# Shaping a nanobody interface against MPRIP

The starting design is a nanobody that lays its three binding loops, CDR1, CDR2 and CDR3, across strands and neighbouring loops of human myosin phosphatase Rho-interacting protein (MPRIP). All structures and effects on binding here are computed by a model, not measured.

Target sequence: KPIYGGWLLLAPDGTDFDNPVHRSRKWQRRFFILYEHGLLRYALDEMPTTLPQGTINMNQCTDVVDGEGRTGQKFSLCILTPEKEHFIRAETKEIVSGWLEMLMVYPR

Starting nanobody: EVQLVESGGGLVQPGGSLRLSCAASGFYFSSYTMAWYRQAPGKGRELVARIYSSGKTYYADSVKGRFTISRDNAKNTLYLQMNSLRPEDTAVYYCAAKVFQGIIDYTEDAYDYWGQGTLVTVSS

Structure prediction before any mutation:
Amino acid sequence: KPIYGGWLLLAPDGTDFDNPVHRSRKWQRRFFILYEHGLLRYALDEMPTTLPQGTINMNQCTDVVDGEGRTGQKFSLCILTPEKEHFIRAETKEIVSGWLEMLMVYPR
Amino acid sequence: EVQLVESGGGLVQPGGSLRLSCAASGFYFSSYTMAWYRQAPGKGRELVARIYSSGKTYYADSVKGRFTISRDNAKNTLYLQMNSLRPEDTAVYYCAAKVFQGIIDYTEDAYDYWGQGTLVTVSS
Repeated sequence: KPIYGGWLLLAPDGTDFDNPVHRSRKWQRRFFILYEHGLLRYALDEMPTTLPQGTINMNQCTDVVDGEGRTGQKFSLCILTPEKEHFIRAETKEIVSGWLEMLMVYPR
Repeated sequence: EVQLVESGGGLVQPGGSLRLSCAASGFYFSSYTMAWYRQAPGKGRELVARIYSSGKTYYADSVKGRFTISRDNAKNTLYLQMNSLRPEDTAVYYCAAKVFQGIIDYTEDAYDYWGQGTLVTVSS
């Protein structure tokens, strides 16, 4: 059922990168799991049984784009859904590229 | 490339203590699940202890209360503190690493990297 996973940094919900107060917020280290049905969930550790902190329905995703212009952070992506924007950041180019490849199949 | 090098093995009397170290080289040590396995003469390799990237730990029943697994992510080092050692703890101890990045394999024994081992002998 899980098909892809890894540690990423997630911007706090509701972060507005145009607001200087928000730009100082600490990104949250979360373990992301992508399931083959398009559920992307994140939690405090890598075990699939850990209660998730949140989920992103990739089947409702409208776009996955480079996040550097919005976040000021290398290796970041913006996942756009009708409800909100999700910002994630990886440690390396290789990690973010792998995630982009896996997530780009979903936008409509 | 990830390399794992164990150290700290040796000869110790029953009831004694040893601390094993596993120096890891490679990217993203903090993202690895790390484990100690051991293999006694004539036996299969068995899990001793596991430490997840979250810091959660698991111990085989045979070592609970006597062994402590820990990690220092700043030094890229895994440790096993072994107390109250018994002759049946005699084995080659191996450091293992599982990378939870990319395609996920939750099979318990599917570790991606293994060290060459360090010998622990518990004898009078």

Residues are numbered sequentially along each chain, not by an antibody scheme.

Much of the binder gathers around the target's loop residue E46: T33 and S53 hydrogen bond to it, Y52 and F100 rest against it, and Y106 hydrogen bonds to its backbone. Next door, binder K56 forms a salt bridge with target D45. CDR3 also follows the target strand containing Y4 and G5, while Y28 of CDR1 lies against target E91, T92 and I95. This design is the current lead at the outset.

## CDR3 and its neighbours on the target strands

With G102->M, predicted affinity decreases sharply, and the current lead is unchanged. Binder G102 makes a main-chain hydrogen bond with the backbone of target G5, whereas the methionine variant cannot be placed reliably. Glycine allows close approach and unusual backbone angles, so a side chain here probably disrupts the pairing.

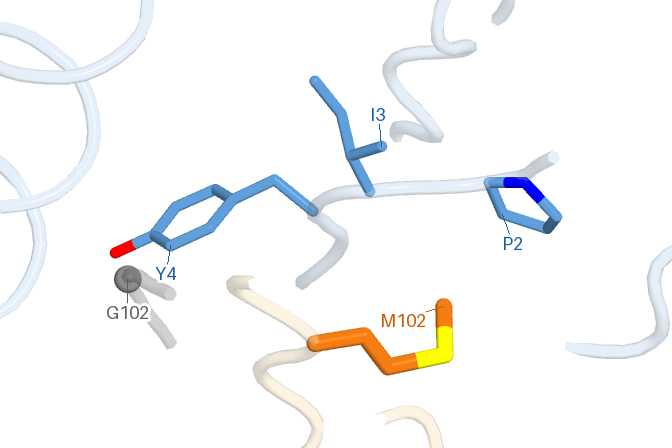
G102->M near target P2, I3 and Y4, with the old binder laid onto the new pose, the old residue gray, the new one orange and the target's residues blue. Each close-up shows one of several predicted models, with close polar atoms joined by dashes; some don't hold up in repeat predictions, and the text doesn't count them.

The double mutation S53->N/Q101->V is expected to hurt badly and is dropped. Binder S53 hydrogen bonds to target W7 and E46, while Q101 bonds to the backbone of target G5 and touches I95. The variant has no dependable binding geometry. Asparagine may be too large for the serine's place, or valine too short to replace glutamine, but the two effects cannot be separated.

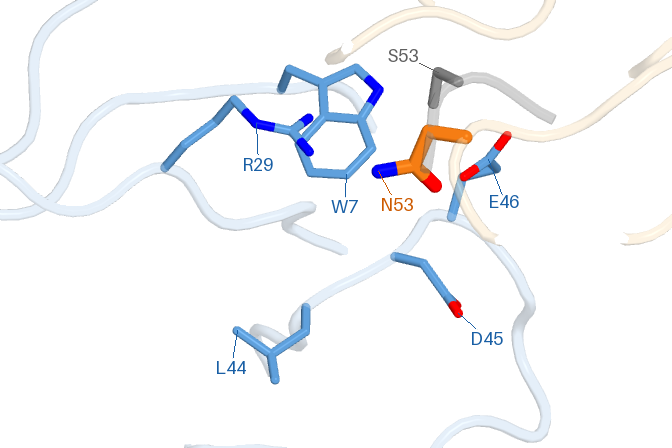
S53->N beside target W7, R29, D45 and E46.

F100->W/I103->F leaves predicted affinity about the same and is not carried forward. Binder W100 keeps the contacts with target F31 and E46 and adds M47. Binder I103 only grazes target I3 and Y4, whereas F103 settles against the target's Y4 and M102. Elsewhere, gains such as a hydrogen bond from binder S30 to target E91 come with losses: binder Q101 gives up its bond to target G5, and I104 leaves target Y4 and I33. The larger rings seem to trade some contacts for others.

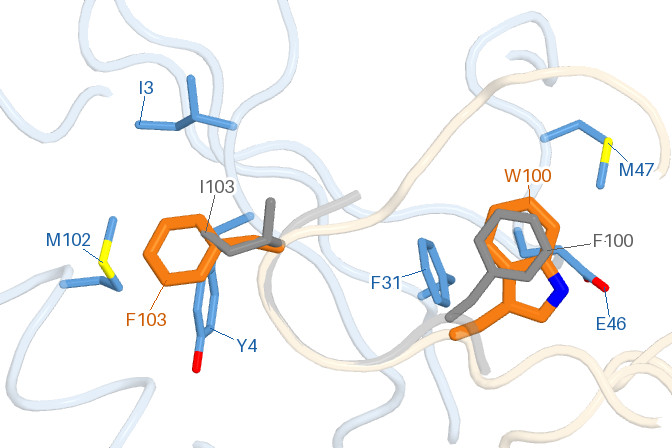
F100->W/I103->F with target Y4, F31, E46, M47 and M102.

The S31->D/F100->Y variant is more likely to bind, by the model, and becomes the current lead. Binder S31 hardly reaches target W7 and R29. D31 forms a salt bridge with R29, lies against W7 and makes a backbone hydrogen bond to it. Binder Y100 retains the phenylalanine's contacts with target F31 and E46.

There are apparent costs: D31 sits near the like charge of target E91, binder Y28 leaves target T92 and I95, and binder Q101 loses its bond to target G5. The new charge pair is a plausible source of the net gain, although neither mutation is tested alone.

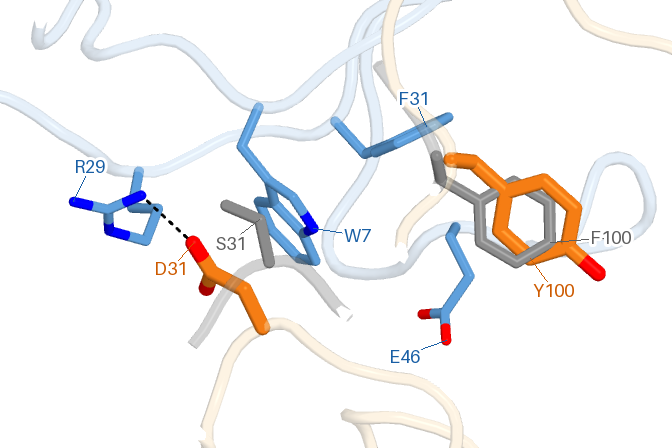
S31->D/F100->Y with target W7, R29, F31 and E46.

Y100->F/I104->F brings a large decrease in predicted affinity and is set aside. In the current lead, binder Y100 meets target F31 and E46, and I104 fits against target P2, Y4 and G5. The model cannot settle on a placement for the variant. Since the starting design accommodates F100, suspicion falls on position 104, where a rigid ring may not fit the space that isoleucine fills.

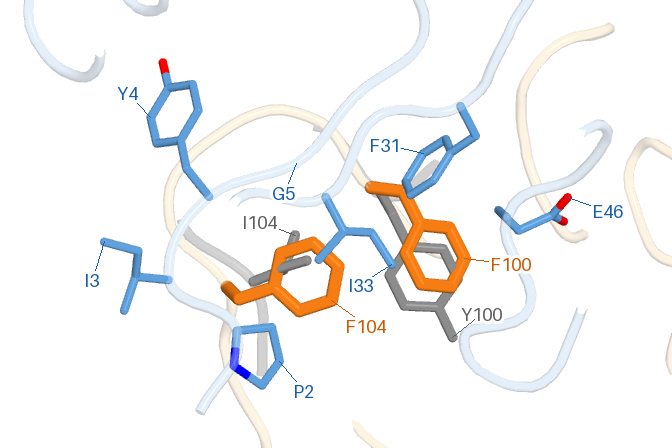
Y100->F/I104->F among target P2, Y4, G5, F31, I33 and E46.

## Around the target's acidic loop

On its own, Y100->H makes the nanobody far less likely to bind, by the model, so tyrosine stays. No trustworthy pose shows what becomes of the contacts with target F31 and E46. Phenylalanine, tryptophan and tyrosine can each make them, which suggests that histidine is too small or too polar for this site.

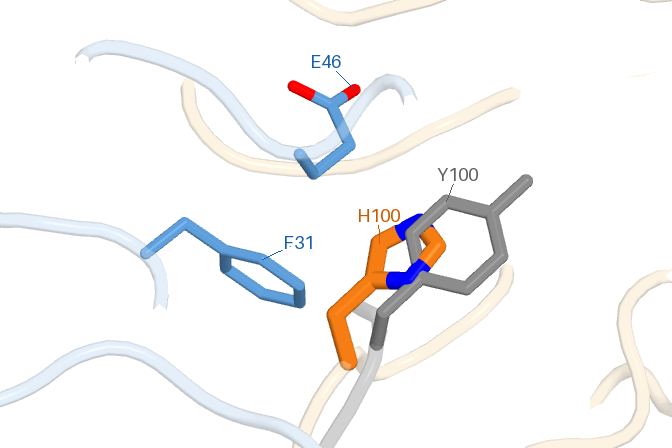
Y100->H next to target F31 and E46.

For T33->N, predicted affinity decreases steeply, and threonine is retained. Binder T33 hydrogen bonds to target E46, and the variant's position on the target is uncertain. Asparagine can also donate hydrogen bonds, but its amide differs from a hydroxyl in reach and direction. Polarity alone is apparently not enough here.

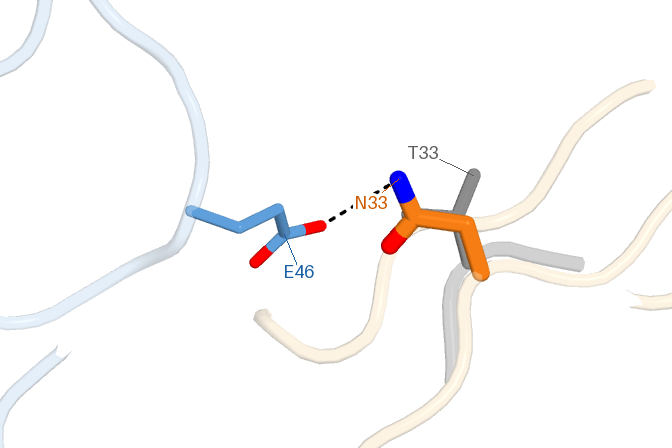
T33->N beside target E46.

K56->A is expected to help, and it joins the current lead. Binder K56 pairs with target D45 in the starting design, but by this stage it only leans on target M47. Alanine preserves that contact. The contacts do not explain the gain, though a methyl group may serve beside methionine without the cost of confining a long, charged side chain.

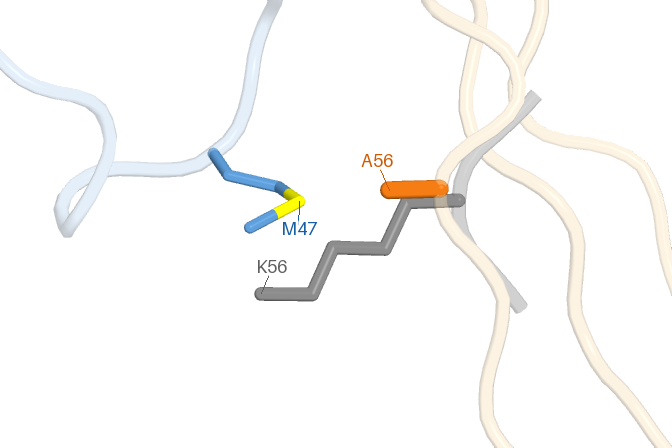
K56->A beside target M47.

Combining Y100->G/Y106->L greatly decreases predicted affinity, and both tyrosines are kept. Binder Y100 covers target F31 and E46, while Y106 touches target P2, I33 and P48 and hydrogen bonds to the E46 backbone. The variant yields no reliable complex. Glycine removes a whole ring and leucine lacks the hydroxyl, so either could be responsible.

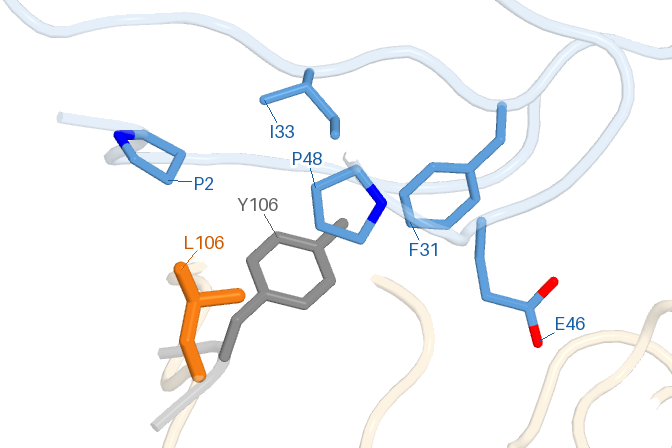
Y106->L with target P2, F31, I33, E46 and P48.

The model rates S54->R/G102->W much less likely to bind, leaving the current lead in place. Binder S54 touches and hydrogen bonds to target D45, and G102 pairs with the backbone of target G5. The new contacts are too uncertain to read. Arginine might seem suited to an acidic neighbour, but it is not tested alone, and the earlier G102->M result suggests that tryptophan could account for the loss.

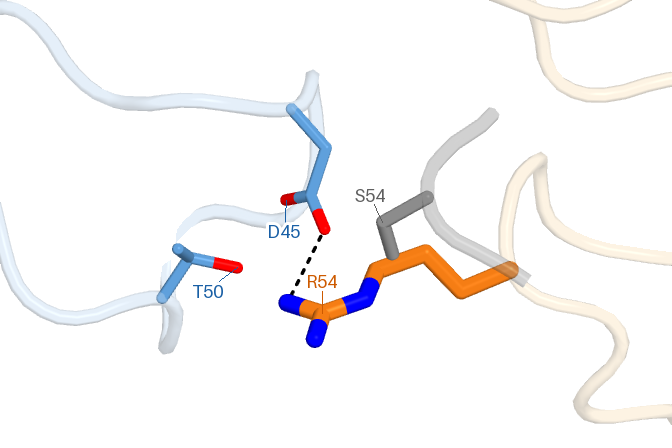
S54->R near target D45 and T50.

Predicted affinity increases slightly with S54->G/V99->L, and both mutations are carried forward. Binder G54 gives up the serine's hydrogen bond and only brushes target D45 and E46. Binder L99, like the valine before it, scarcely meets target W7. These contacts offer no clear reason for the gain, but the bond to D45 appears dispensable.

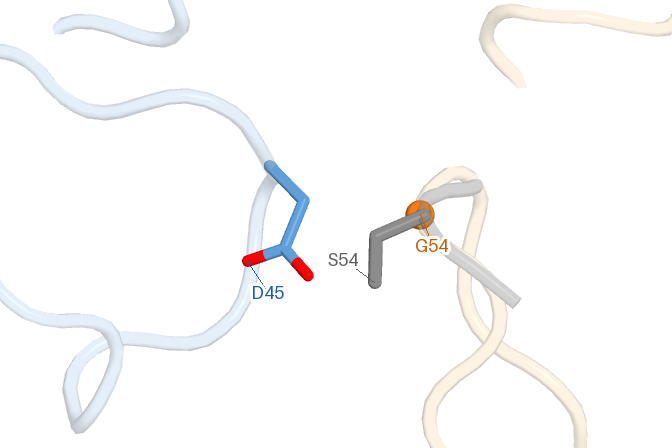
S54->G beside target D45.

## The helix side and the flanks of CDR3

Q101->A/Y106->L is expected to hurt severely and is not adopted. Binder Q101 rests on I95 in the target's helix, while Y106 contacts target P2, P48 and the E46 backbone. No convincing pose emerges for the variant. Both variants containing Y106->L fare poorly, which points toward the tyrosine's importance, although each also shortens another contacting side chain.

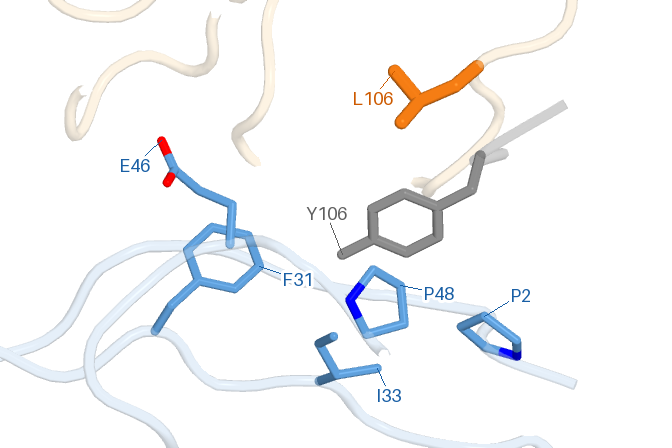
Y106->L among target P2, F31, I33, E46 and P48.

Y28->R/Q101->R gives a slight increase in predicted affinity and becomes the current lead. Binder Y28 by now makes only glancing contact with target R29, whereas R28 forms a salt bridge with target E91. Binder R101 keeps the glutamine's contact with target I95, plausibly through its long hydrocarbon stem. The added charge pair may explain the gain, but the mutations are tested only together.

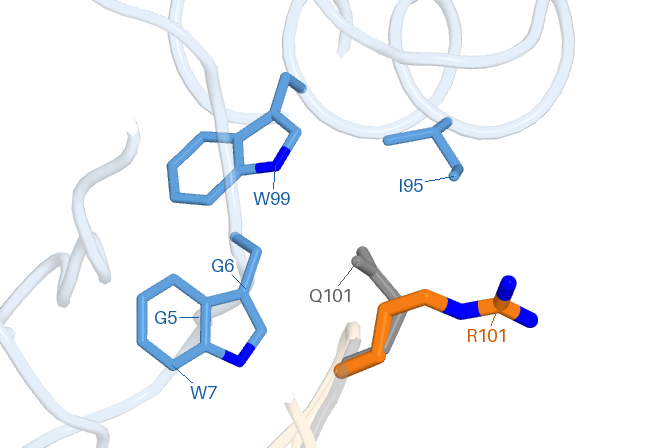
Q101->R with target G5, G6, W7, I95 and W99.

With G54->K/I104->Y, the modelled likelihood of binding falls steeply, and neither mutation is kept. Binder G54 sits at the fringe of target D45 and E46, and I104 nestles against target P2, Y4 and G5. Their replacements cannot be located with confidence. The result echoes the variant containing I104->F and suggests that a ring fits poorly there, though lysine at 54 may also contribute.

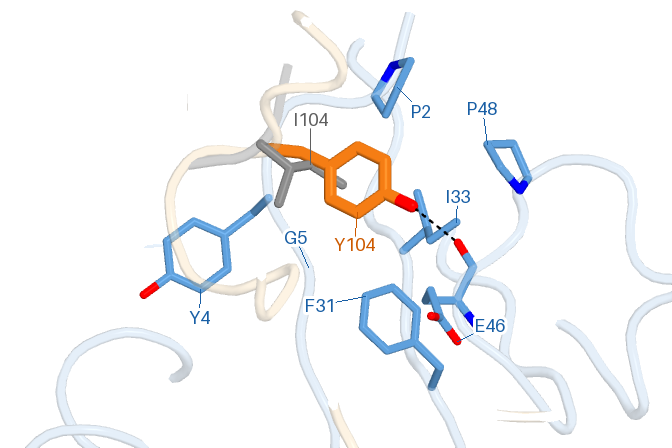
I104->Y among target P2, Y4, G5, F31, I33, E46 and P48.

## The complete interface

The best design overall carries Y28->R/S31->D/S54->G/K56->A/V99->L/F100->Y/Q101->R. Its predicted affinity is far higher than that of the starting design, and its interface is modelled with confidence.

Final nanobody: EVQLVESGGGLVQPGGSLRLSCAASGFRFSDYTMAWYRQAPGKGRELVARIYSGGATYYADSVKGRFTISRDNAKNTLYLQMNSLRPEDTAVYYCAAKLYRGIIDYTEDAYDYWGQGTLVTVSS

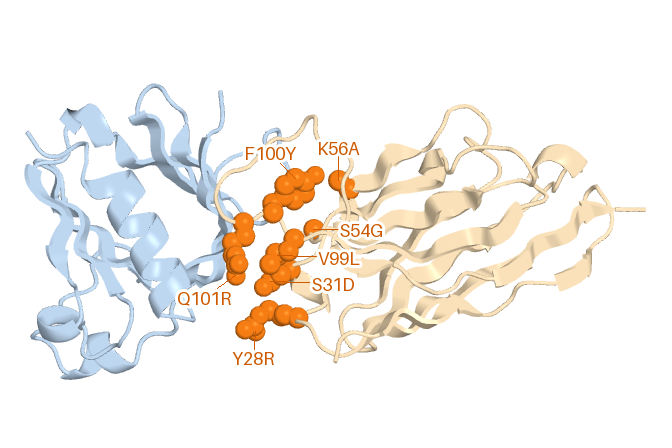
The whole final complex, with the target pale blue, the binder pale orange and side chains that differ from the start as orange spheres.

The predictions favor a binder that surrounds target E46 with small hydroxyl side chains at 33 and 53 and large aromatic rings at 52, 100 and 106, the last a tyrosine able to bond to the target backbone. Along the target's Y4 and G5, they favor glycine at binder position 102 and isoleucine at 104.

Toward the edges, the preferred designs match charges, with binder D31 facing target R29 and binder R28 facing target E91. They also place a small side chain at 56 against target M47 and a long one at 101 against target I95.

The clearest changes to avoid, by the model, are bulk at 102, asparagine at 33 and histidine at 100. Rings at 104, leucine at 106, asparagine at 53, short side chains at 101 and long basic ones at 54 also look unfavorable, though that evidence comes only from paired mutations.